The starting design was a 64-residue, three-helix minibinder directed at a tetratricopeptide repeat protein from Nodularia spumigena.

Target sequence: MVEPIISSFSFFTWRTWRTCSHKLGNIQSAIDDYTQAINIDPYFAKAYQNRGIARSALGYKQDAIDDFETAANLSKKSGYETSYQKARKQISKLKST

Starting design: DDDDDEDDEKDFRLFRIFARLVPVLFAQGQEDKAREVERLLEGFEGAKDPDERRKYINKIKDLL

Structure prediction before any mutation:
């Protein structure tokens, strides 16, 4: 049994959320989580990329493109070439459909 | 001083968000990534100071 190293409230919340969210691990939940992460760190390129993927899966085409464009710009500035190319490919795919 | 406290608070908020993302990663079939995020979240919990916590946050950001 693992005892909490940080405050008990934080440790229990994390493990409880893991169990509950596993049952509710839906696409909208991912959008909400990545949106909150972006609000905390607006330069988190992968949060935009992953939110774009989730938005695309729900059919929110333009919102997904906007997220992928932001992810591409941030990845380019940070030198994350693989992430940049992934975002560009996703934009191209959506625009061709 | 005050900036350091604010940054550490932001890192705790990100920790909670990343914990919620673990089951999403499992549902998407990204089991290996999900397990590594779990390991890094445990590292965050065991961190001794804000600098070490920030390192775990950055590792999770890079992994996602």
């Amino acid at each position: 049994m693992v005892e909490p190293i940080i405050s008990s409230f934080s440790f229990f919340t994390w493990r409880t959320w893991r169990t509950c969210s596993h049952k509710l691990g839906n696409i909208q939940s991912a959008i909400d989580d990545y949106t909150q992460a972006i609000n905390i760190d607006p330069y988190f390129a992968k949060a935009y990329q992953n939110r774009g993927i989730a938005r695309s899966a729900l059919g929110y085409k333009q919102d997904a493109i906007d997220d992928f464009e932001t992810a591409a710009n941030l990845s380019k500035k940070s030198g994350y070439e693989t992430s940049y190319q992934k975002a560009r490919k996703q934009i191209s795919k959506l625009k061709s459909t | 001083d005050d900036d350091d406290d604010e940054d550490d608070e932001k890192d705790f908020r990100l920790f909670r968000i990343f914990a919620r993302l673990v089951p999403v990663l499992f549902a998407q079939g990204q089991e290996d990534k999900a397990r590594e995020v779990e390991r890094l979240l445990e590292g965050f919990e065991g961190a001794k100071d804000p600098d070490e916590r920030r390192k775990y946050i950055n590792k999770i950001k890079d992994l996602l």

All structures and outcomes here are computational predictions of binding, and none comes from an assay.

The binder's first helix lay along the target, with Lys10, Arg13, Leu14, Ile17, Phe18 and Leu21 covering a surface formed by target Asp33, Tyr34, Gln36, Ala37, Ile40 and Phe44. Binder Arg20 made a salt bridge to target Asp33 and a hydrogen bond to Gln36. The second helix met the target around Phe11, Trp14, Arg15 and Arg18, while the binder's C-terminal end reached target Asp41, Phe44, Lys46 and Asn50.

Mutations always refer to the binder. Each variant was made from, and compared with, the parent sequence, meaning the best design up to that point.

## Variant 1

D1S/Q28L ranked better than the starting design and became the parent sequence. Binder position 1 stayed off the interface. In the first helix, Gln28 had made no lasting contact, whereas Leu28 rested against target Asn26 and Ile27. The binder shifted, bringing its Ala27 to target Asn26, and its Arg20 lost some packing against target Asp33 but kept the salt bridge. A nonpolar side chain beside the target's isoleucine plausibly helped, although it was not tested alone.

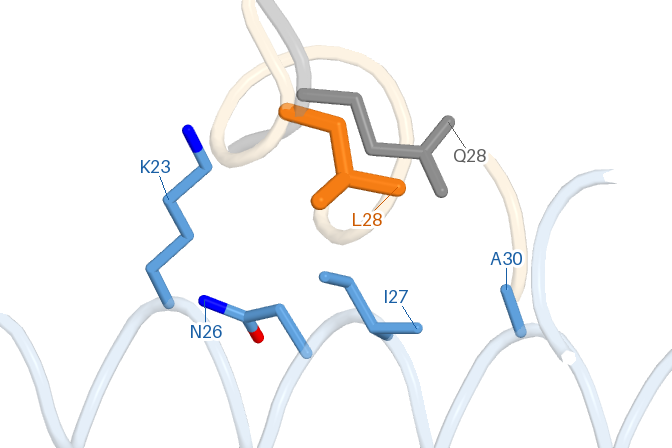
Q28L near target Lys23, Asn26, Ile27 and Ala30, with the old side chain gray, the new one orange and target residues blue. Throughout, dashed lines are the polar contacts of just the one model drawn; only those that persist from model to model count as bonds in the text.

## Variant 2

K10S/R20H/K61M was predicted to be severely damaging, and the variant could not be placed reliably on the target. In the parent sequence, Lys10 lay against target Ile40, while Arg20 and Lys61 paired with target Asp33 and Asp41. Histidine is shorter than arginine and mostly neutral, and methionine is uncharged, so the loss of these salt bridges was a likely cause.

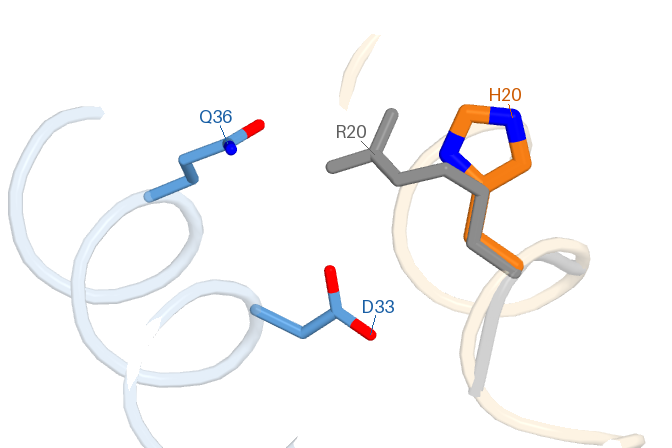
R20H overlaid on the parent sequence's pose, beside target Asp33 and Gln36.

## Variant 3

F18V/L21M/L64Y ranked far worse and gave no dependable model of the complex. Binder Phe18 had met target Phe44, Leu21 had covered target Asp33 and Tyr34, and the backbone of Leu64 had hydrogen-bonded to target Asn50. Valine may have been too small to replace an aromatic ring, but the three effects could not be separated.

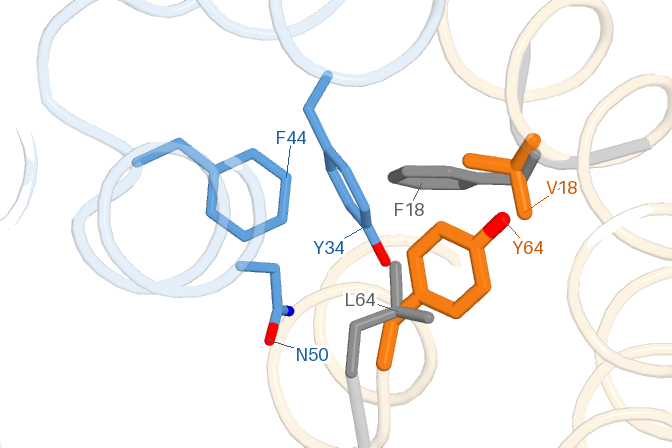
F18V/L64Y overlaid near target Tyr34, Phe44 and Asn50.

## Variant 4

For F18L/R20E/L21I, the predicted effect was strongly negative. Binder Ile21 kept the contacts of leucine, but Leu18 only grazed target Phe44, and Leu28 left target Asn26 and Ile27. Glu20 put a negative charge beside target Asp33, probably turning an attraction into a repulsion.

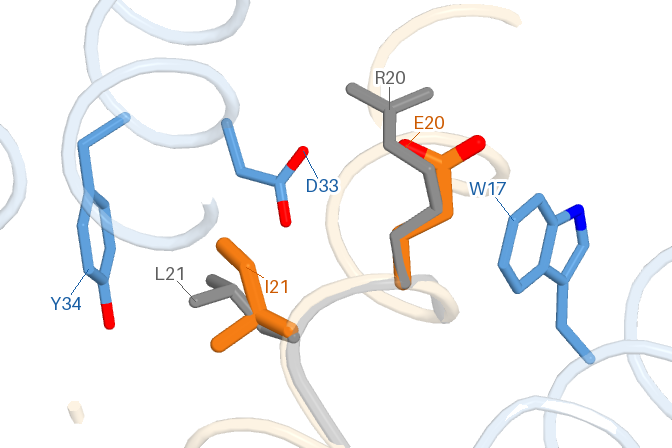
R20E/L21I near target Trp17, Asp33 and Tyr34.

## Variant 5

L25W/L64T ranked far worse. Binder Leu25 had only brushed target Tyr34, and Trp25 now hydrogen-bonded to it, while Thr64 retained the backbone bond to target Asn50. Other contacts appeared, including a salt bridge from binder Glu38 to target Arg18, although binder Leu28 lost target Asn26. These mostly favorable-looking changes did not explain the result.

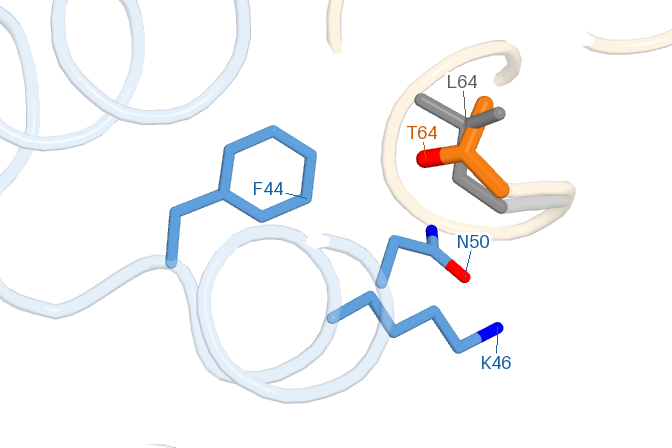
L64T near target Phe44, Lys46 and Asn50.

## Variant 6

The predicted effect of L21K/L64V was strongly negative, and no credible binding mode emerged. Binder Leu21 had lain against target Asp33 and Tyr34. Lysine might seem a good partner for the aspartate, but partly burying a charge could cost more than pairing it returns. The change at the binder's C-terminus, near target Asn50, may also have contributed.

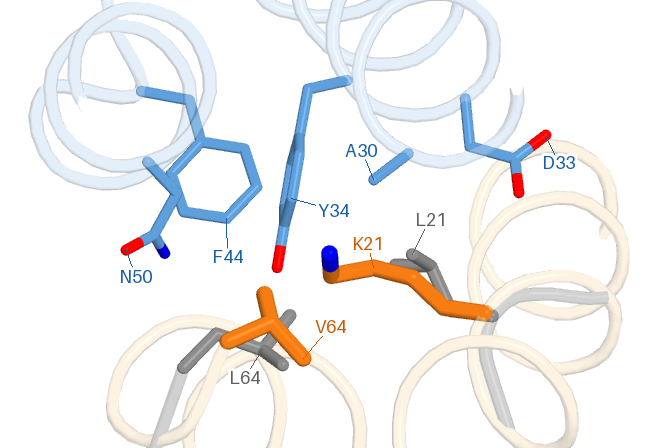
L21K/L64V overlaid near target Ala30, Asp33, Tyr34, Phe44 and Asn50.

## Variant 7

E9R/R13Q/V24I was predicted to be advantageous and was carried forward. Binder position 9 remained clear of the target, and Gln13 touched target Ile40 as arginine had. Binder Val24 had reached target Ala30, and the slightly larger Ile24 also reached Ser29. Fuller coverage of these small residues may have outweighed the contacts lost from binder Ala27 to target Asn26 and from binder Leu28 to target Ile27.

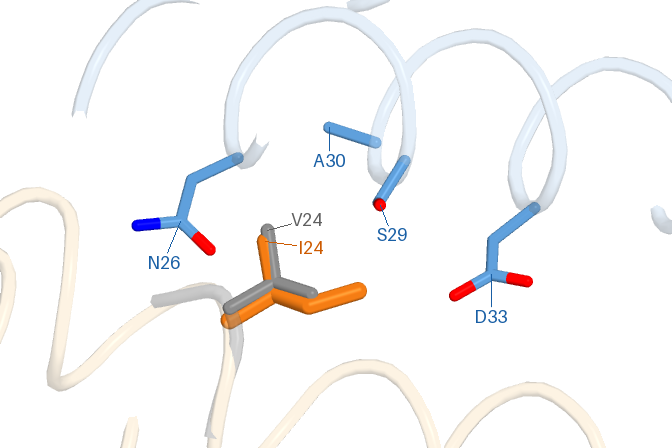
V24I near target Asn26, Ser29, Ala30 and Asp33.

## Variant 8

I17V/K59A was predicted to be tolerated, ranking about level with the parent sequence, which was kept. Binder Val17 still met target Asp33 and Gln36 but no longer reached Ala37. Position 59, in the binder's third helix, engaged the target in neither form. The site at position 17 apparently had some slack for a smaller branched side chain.

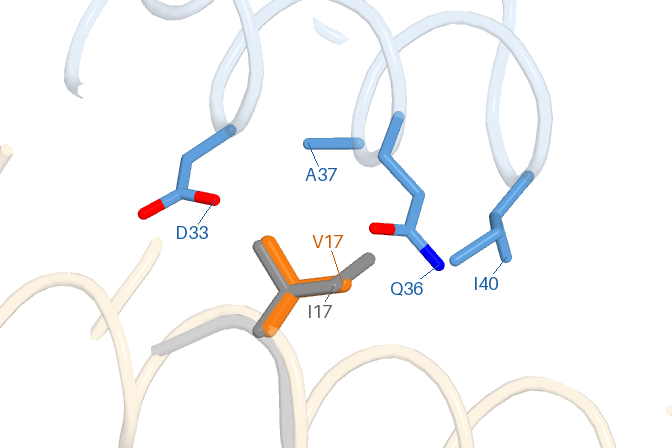
I17V near target Asp33, Gln36, Ala37 and Ile40.

## Variant 9

L14I/F18I/L21F ranked far worse, with the binder's placement left uncertain. The original residues had formed a strip along the first helix, facing target Ala37 and Ile40, Phe44, and Asp33 and Tyr34, respectively. All three replacements were hydrophobic too, which suggested that shape mattered as well as nonpolar character.

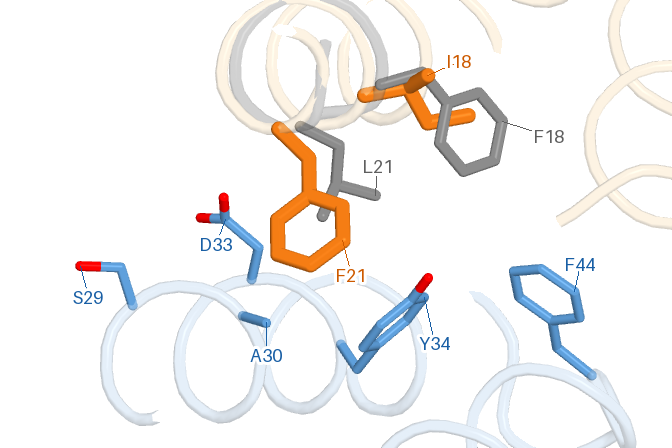
F18I/L21F overlaid near target Ala30, Asp33, Tyr34 and Phe44.

## Variant 10

Q13E/L21Q was predicted to be highly damaging. Binder Glu13 kept its contact with target Ile40, and Gln21 stayed against target Tyr34 while hydrogen-bonding to Asp33. However, the binder moved, its Leu28 lost target Asn26, and its Lys33 approached the like-charged target Lys86. The new hydrogen bond may have been poor compensation for a nonpolar leucine, and Glu13 added negative charge facing an already acidic surface.

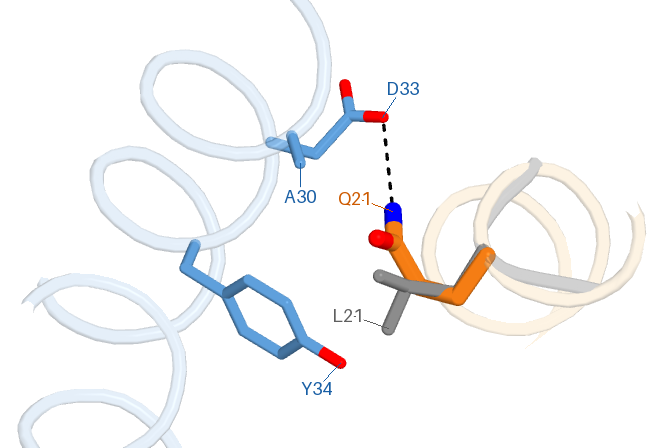
L21Q near target Ala30, Asp33 and Tyr34.

## Variant 11

With R20L/L28F, the predicted effect was strongly negative. Binder Phe28 touched target Ile27 as well as Asn26, a gain over leucine. Leu20 lay against target Asp33 but could supply neither arginine's salt bridge nor its hydrogen bond to target Gln36. Those lost polar interactions were the likelier explanation.

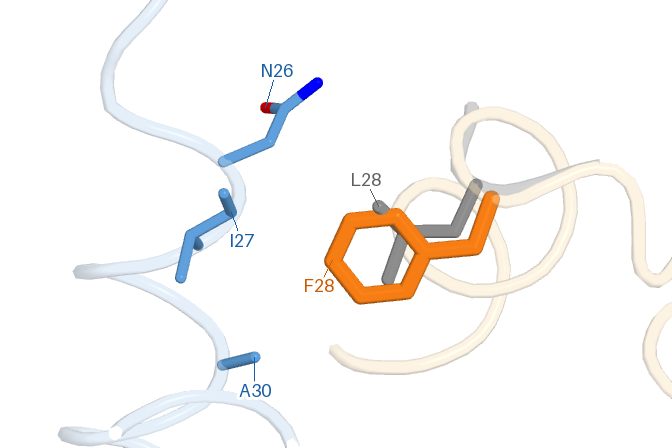
L28F near target Asn26, Ile27 and Ala30.

## Variant 12

Q13V/L14Y ranked far worse and yielded no trustworthy arrangement of the two chains. Both binder positions had touched target Ile40, and Leu14 had also met Ala37. Tyrosine may have been too bulky for that spot, and valine is less favorable in a helix than glutamine.

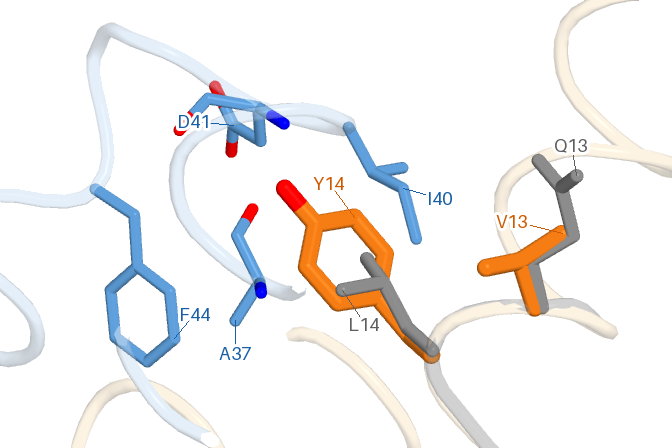
Q13V/L14Y overlaid near target Ala37, Ile40, Asp41 and Phe44.

## Variant 13

Q13F/K61D/L64S was predicted to be severely damaging, and the complex could not be modelled with confidence. The mutations altered binder residues facing target Ile40, Asp41 and Asn50. Lys61 had both paired with target Asp41 and leaned on Phe44, so a short, acidic replacement was the clearest chemical mismatch, though not a proven cause.

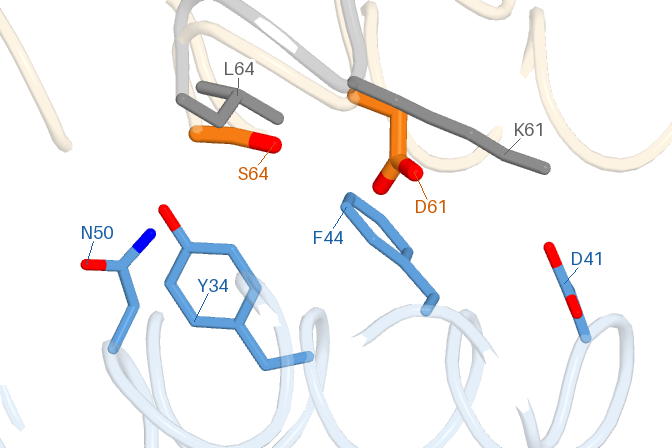
K61D/L64S overlaid near target Tyr34, Asp41, Phe44 and Asn50.

## Variant 14

The predicted effect of D7Q/A19N/L63V was positive, and this variant became the parent sequence. Binder positions 7 and 19, both in the first helix, had no persistent target partner before or after. Val63, like the leucine it replaced, only skimmed target Lys46. The contacts at these positions offered no explanation for the gain.

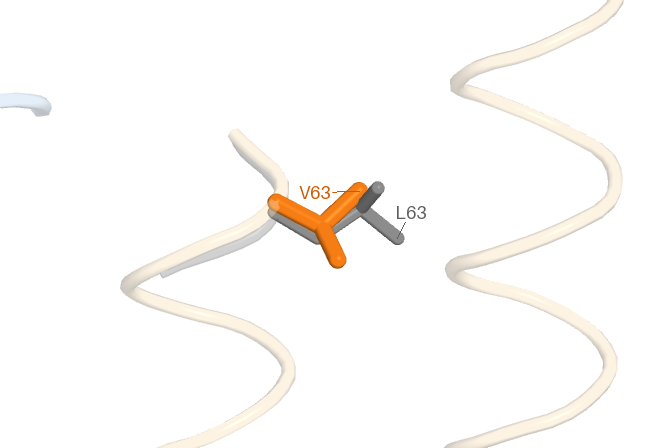
L63V, with no target residue close enough to be drawn.

## Variant 15

L14I/L21I/L28R ranked far worse, and no reliable complex was obtained. Isoleucine branches closer to the backbone than leucine, which could have disturbed the fit of binder positions 14 and 21 against target Ala37, Ile40 and Tyr34. Arg28 also replaced the leucine beside target Asn26 with a positive charge, near target Lys23.

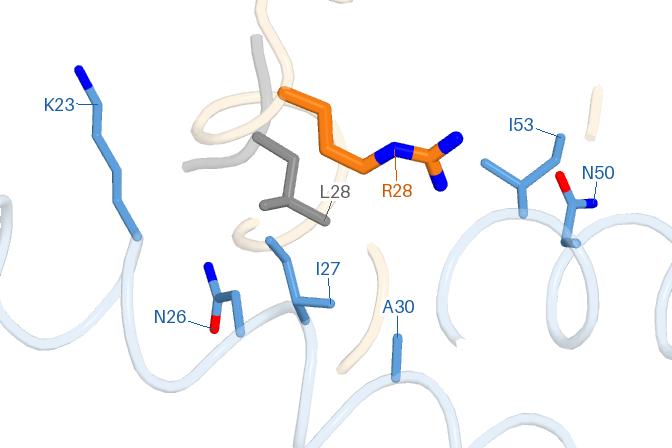
L28R near target Lys23, Asn26, Ile27 and Ala30.

## Variant 16

For F18D/I24V/D62P, the predicted effect was strongly negative, leaving the binding mode unresolved. Aspartate removed the binder's aromatic partner for target Phe44, and valine shortened a side chain that by now spanned target Asn26, Ser29 and Ala30. Proline may have distorted the third helix where the backbone of binder Asp62 had bonded to target Lys46. Valine at position 24 had been workable earlier, making the other mutations more suspect.

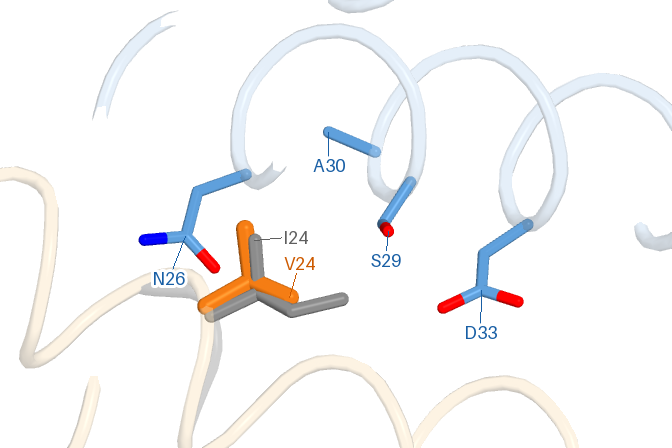
I24V overlaid near target Asn26, Ser29, Ala30 and Asp33.

## Variant 17

L14Y/I17Y/R20W was predicted to be highly damaging, with no convincing placement on the target. Three large rings replaced binder residues that had fitted along the target helix from Asp33 to Ile40. Crowding was plausible, and tryptophan could not maintain the salt bridge to target Asp33.

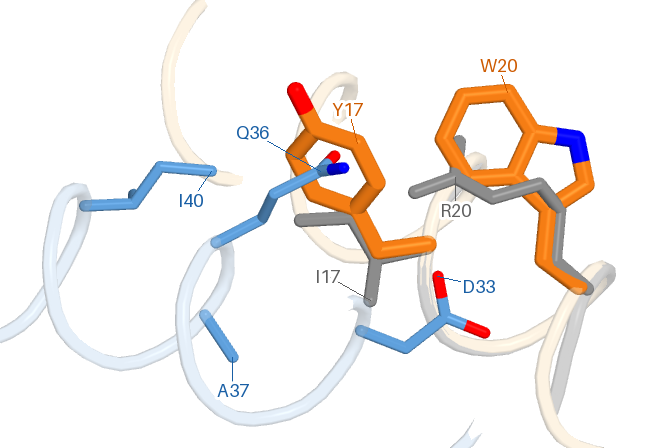
I17Y/R20W overlaid near target Asp33, Gln36, Ala37 and Ile40.

## Variant 18

Q13K/I17V ranked about the same as the parent sequence, which stayed in place. Binder Lys13 preserved the contact with target Ile40, presumably through its carbon chain. Val17 retained target Asp33 but lost Gln36 and Ala37, and binder Arg20 lost some packing against target Asp33. Valine at position 17 again appeared to be tolerated despite its shorter reach.

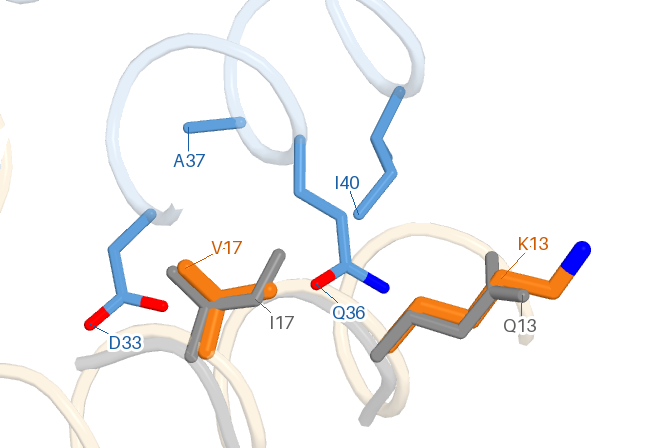
Q13K/I17V near target Asp33, Gln36, Ala37 and Ile40.

## Variant 19

K10V/I17H/K61Y ranked far worse and produced no well-defined complex. Valine shortened the binder side chain lying against target Ile40, histidine put a polar ring where isoleucine had met target Asp33, Gln36 and Ala37, and tyrosine removed the charge paired with target Asp41. Any of these could have contributed.

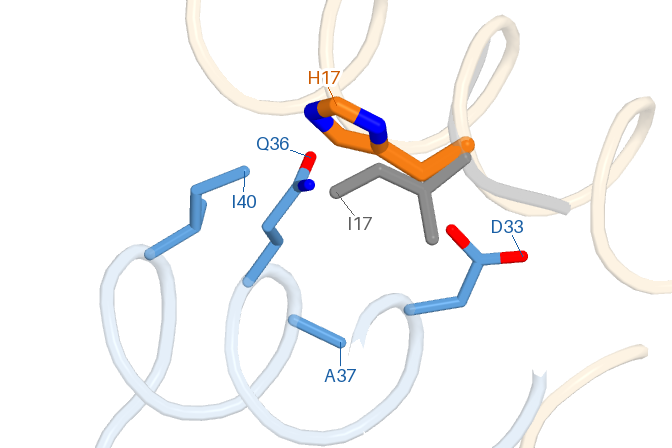
I17H overlaid near target Asp33, Gln36, Ala37 and Ile40.

## The resulting design

Variant 14 was the best overall, carrying D1S/D7Q/E9R/R13Q/A19N/V24I/Q28L/L63V. It ranked far better than the starting design in predicted binding, and its interface was modelled with confidence.

Final design: SDDDDEQDRKDFQLFRIFNRLVPILFALGQEDKAREVERLLEGFEGAKDPDERRKYINKIKDVL

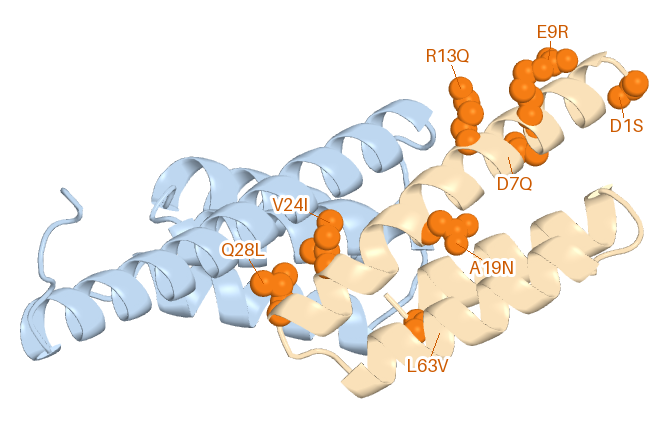
The whole final complex, with the target pale blue, the binder pale orange and side chains that differ from the start shown as orange spheres.

Because mutations always came in groups, the preferences at single positions remain inferences. The predictions favored a closely fitted nonpolar strip on the binder's first helix: Leu14 against target Ala37 and Ile40, Phe18 against target Phe44, and Leu21 against target Asp33 and Tyr34. Binder position 17 accepted isoleucine or valine. The better designs extended this strip with Ile24 and Leu28 toward target Asn26, Ser29 and Ala30.

The predictions also favored positive charges opposite the target's aspartates, with binder Arg20 at Asp33 and Lys61 at Asp41. Long polar side chains suited the edge beside target Ile40, namely lysine at binder position 10 and glutamine, lysine or arginine at 13. The backbone of binder Asp62 and Leu64 secured the C-terminal end to target Lys46 and Asn50.

The changes to avoid, on these predictions, were removing or reversing either positive charge, putting large rings at binder positions 14 or 17, giving up the ring at 18, and replacing Leu21 with a polar or differently shaped side chain. An added hydrogen bond or contact was not enough, in itself, to make a design rank better.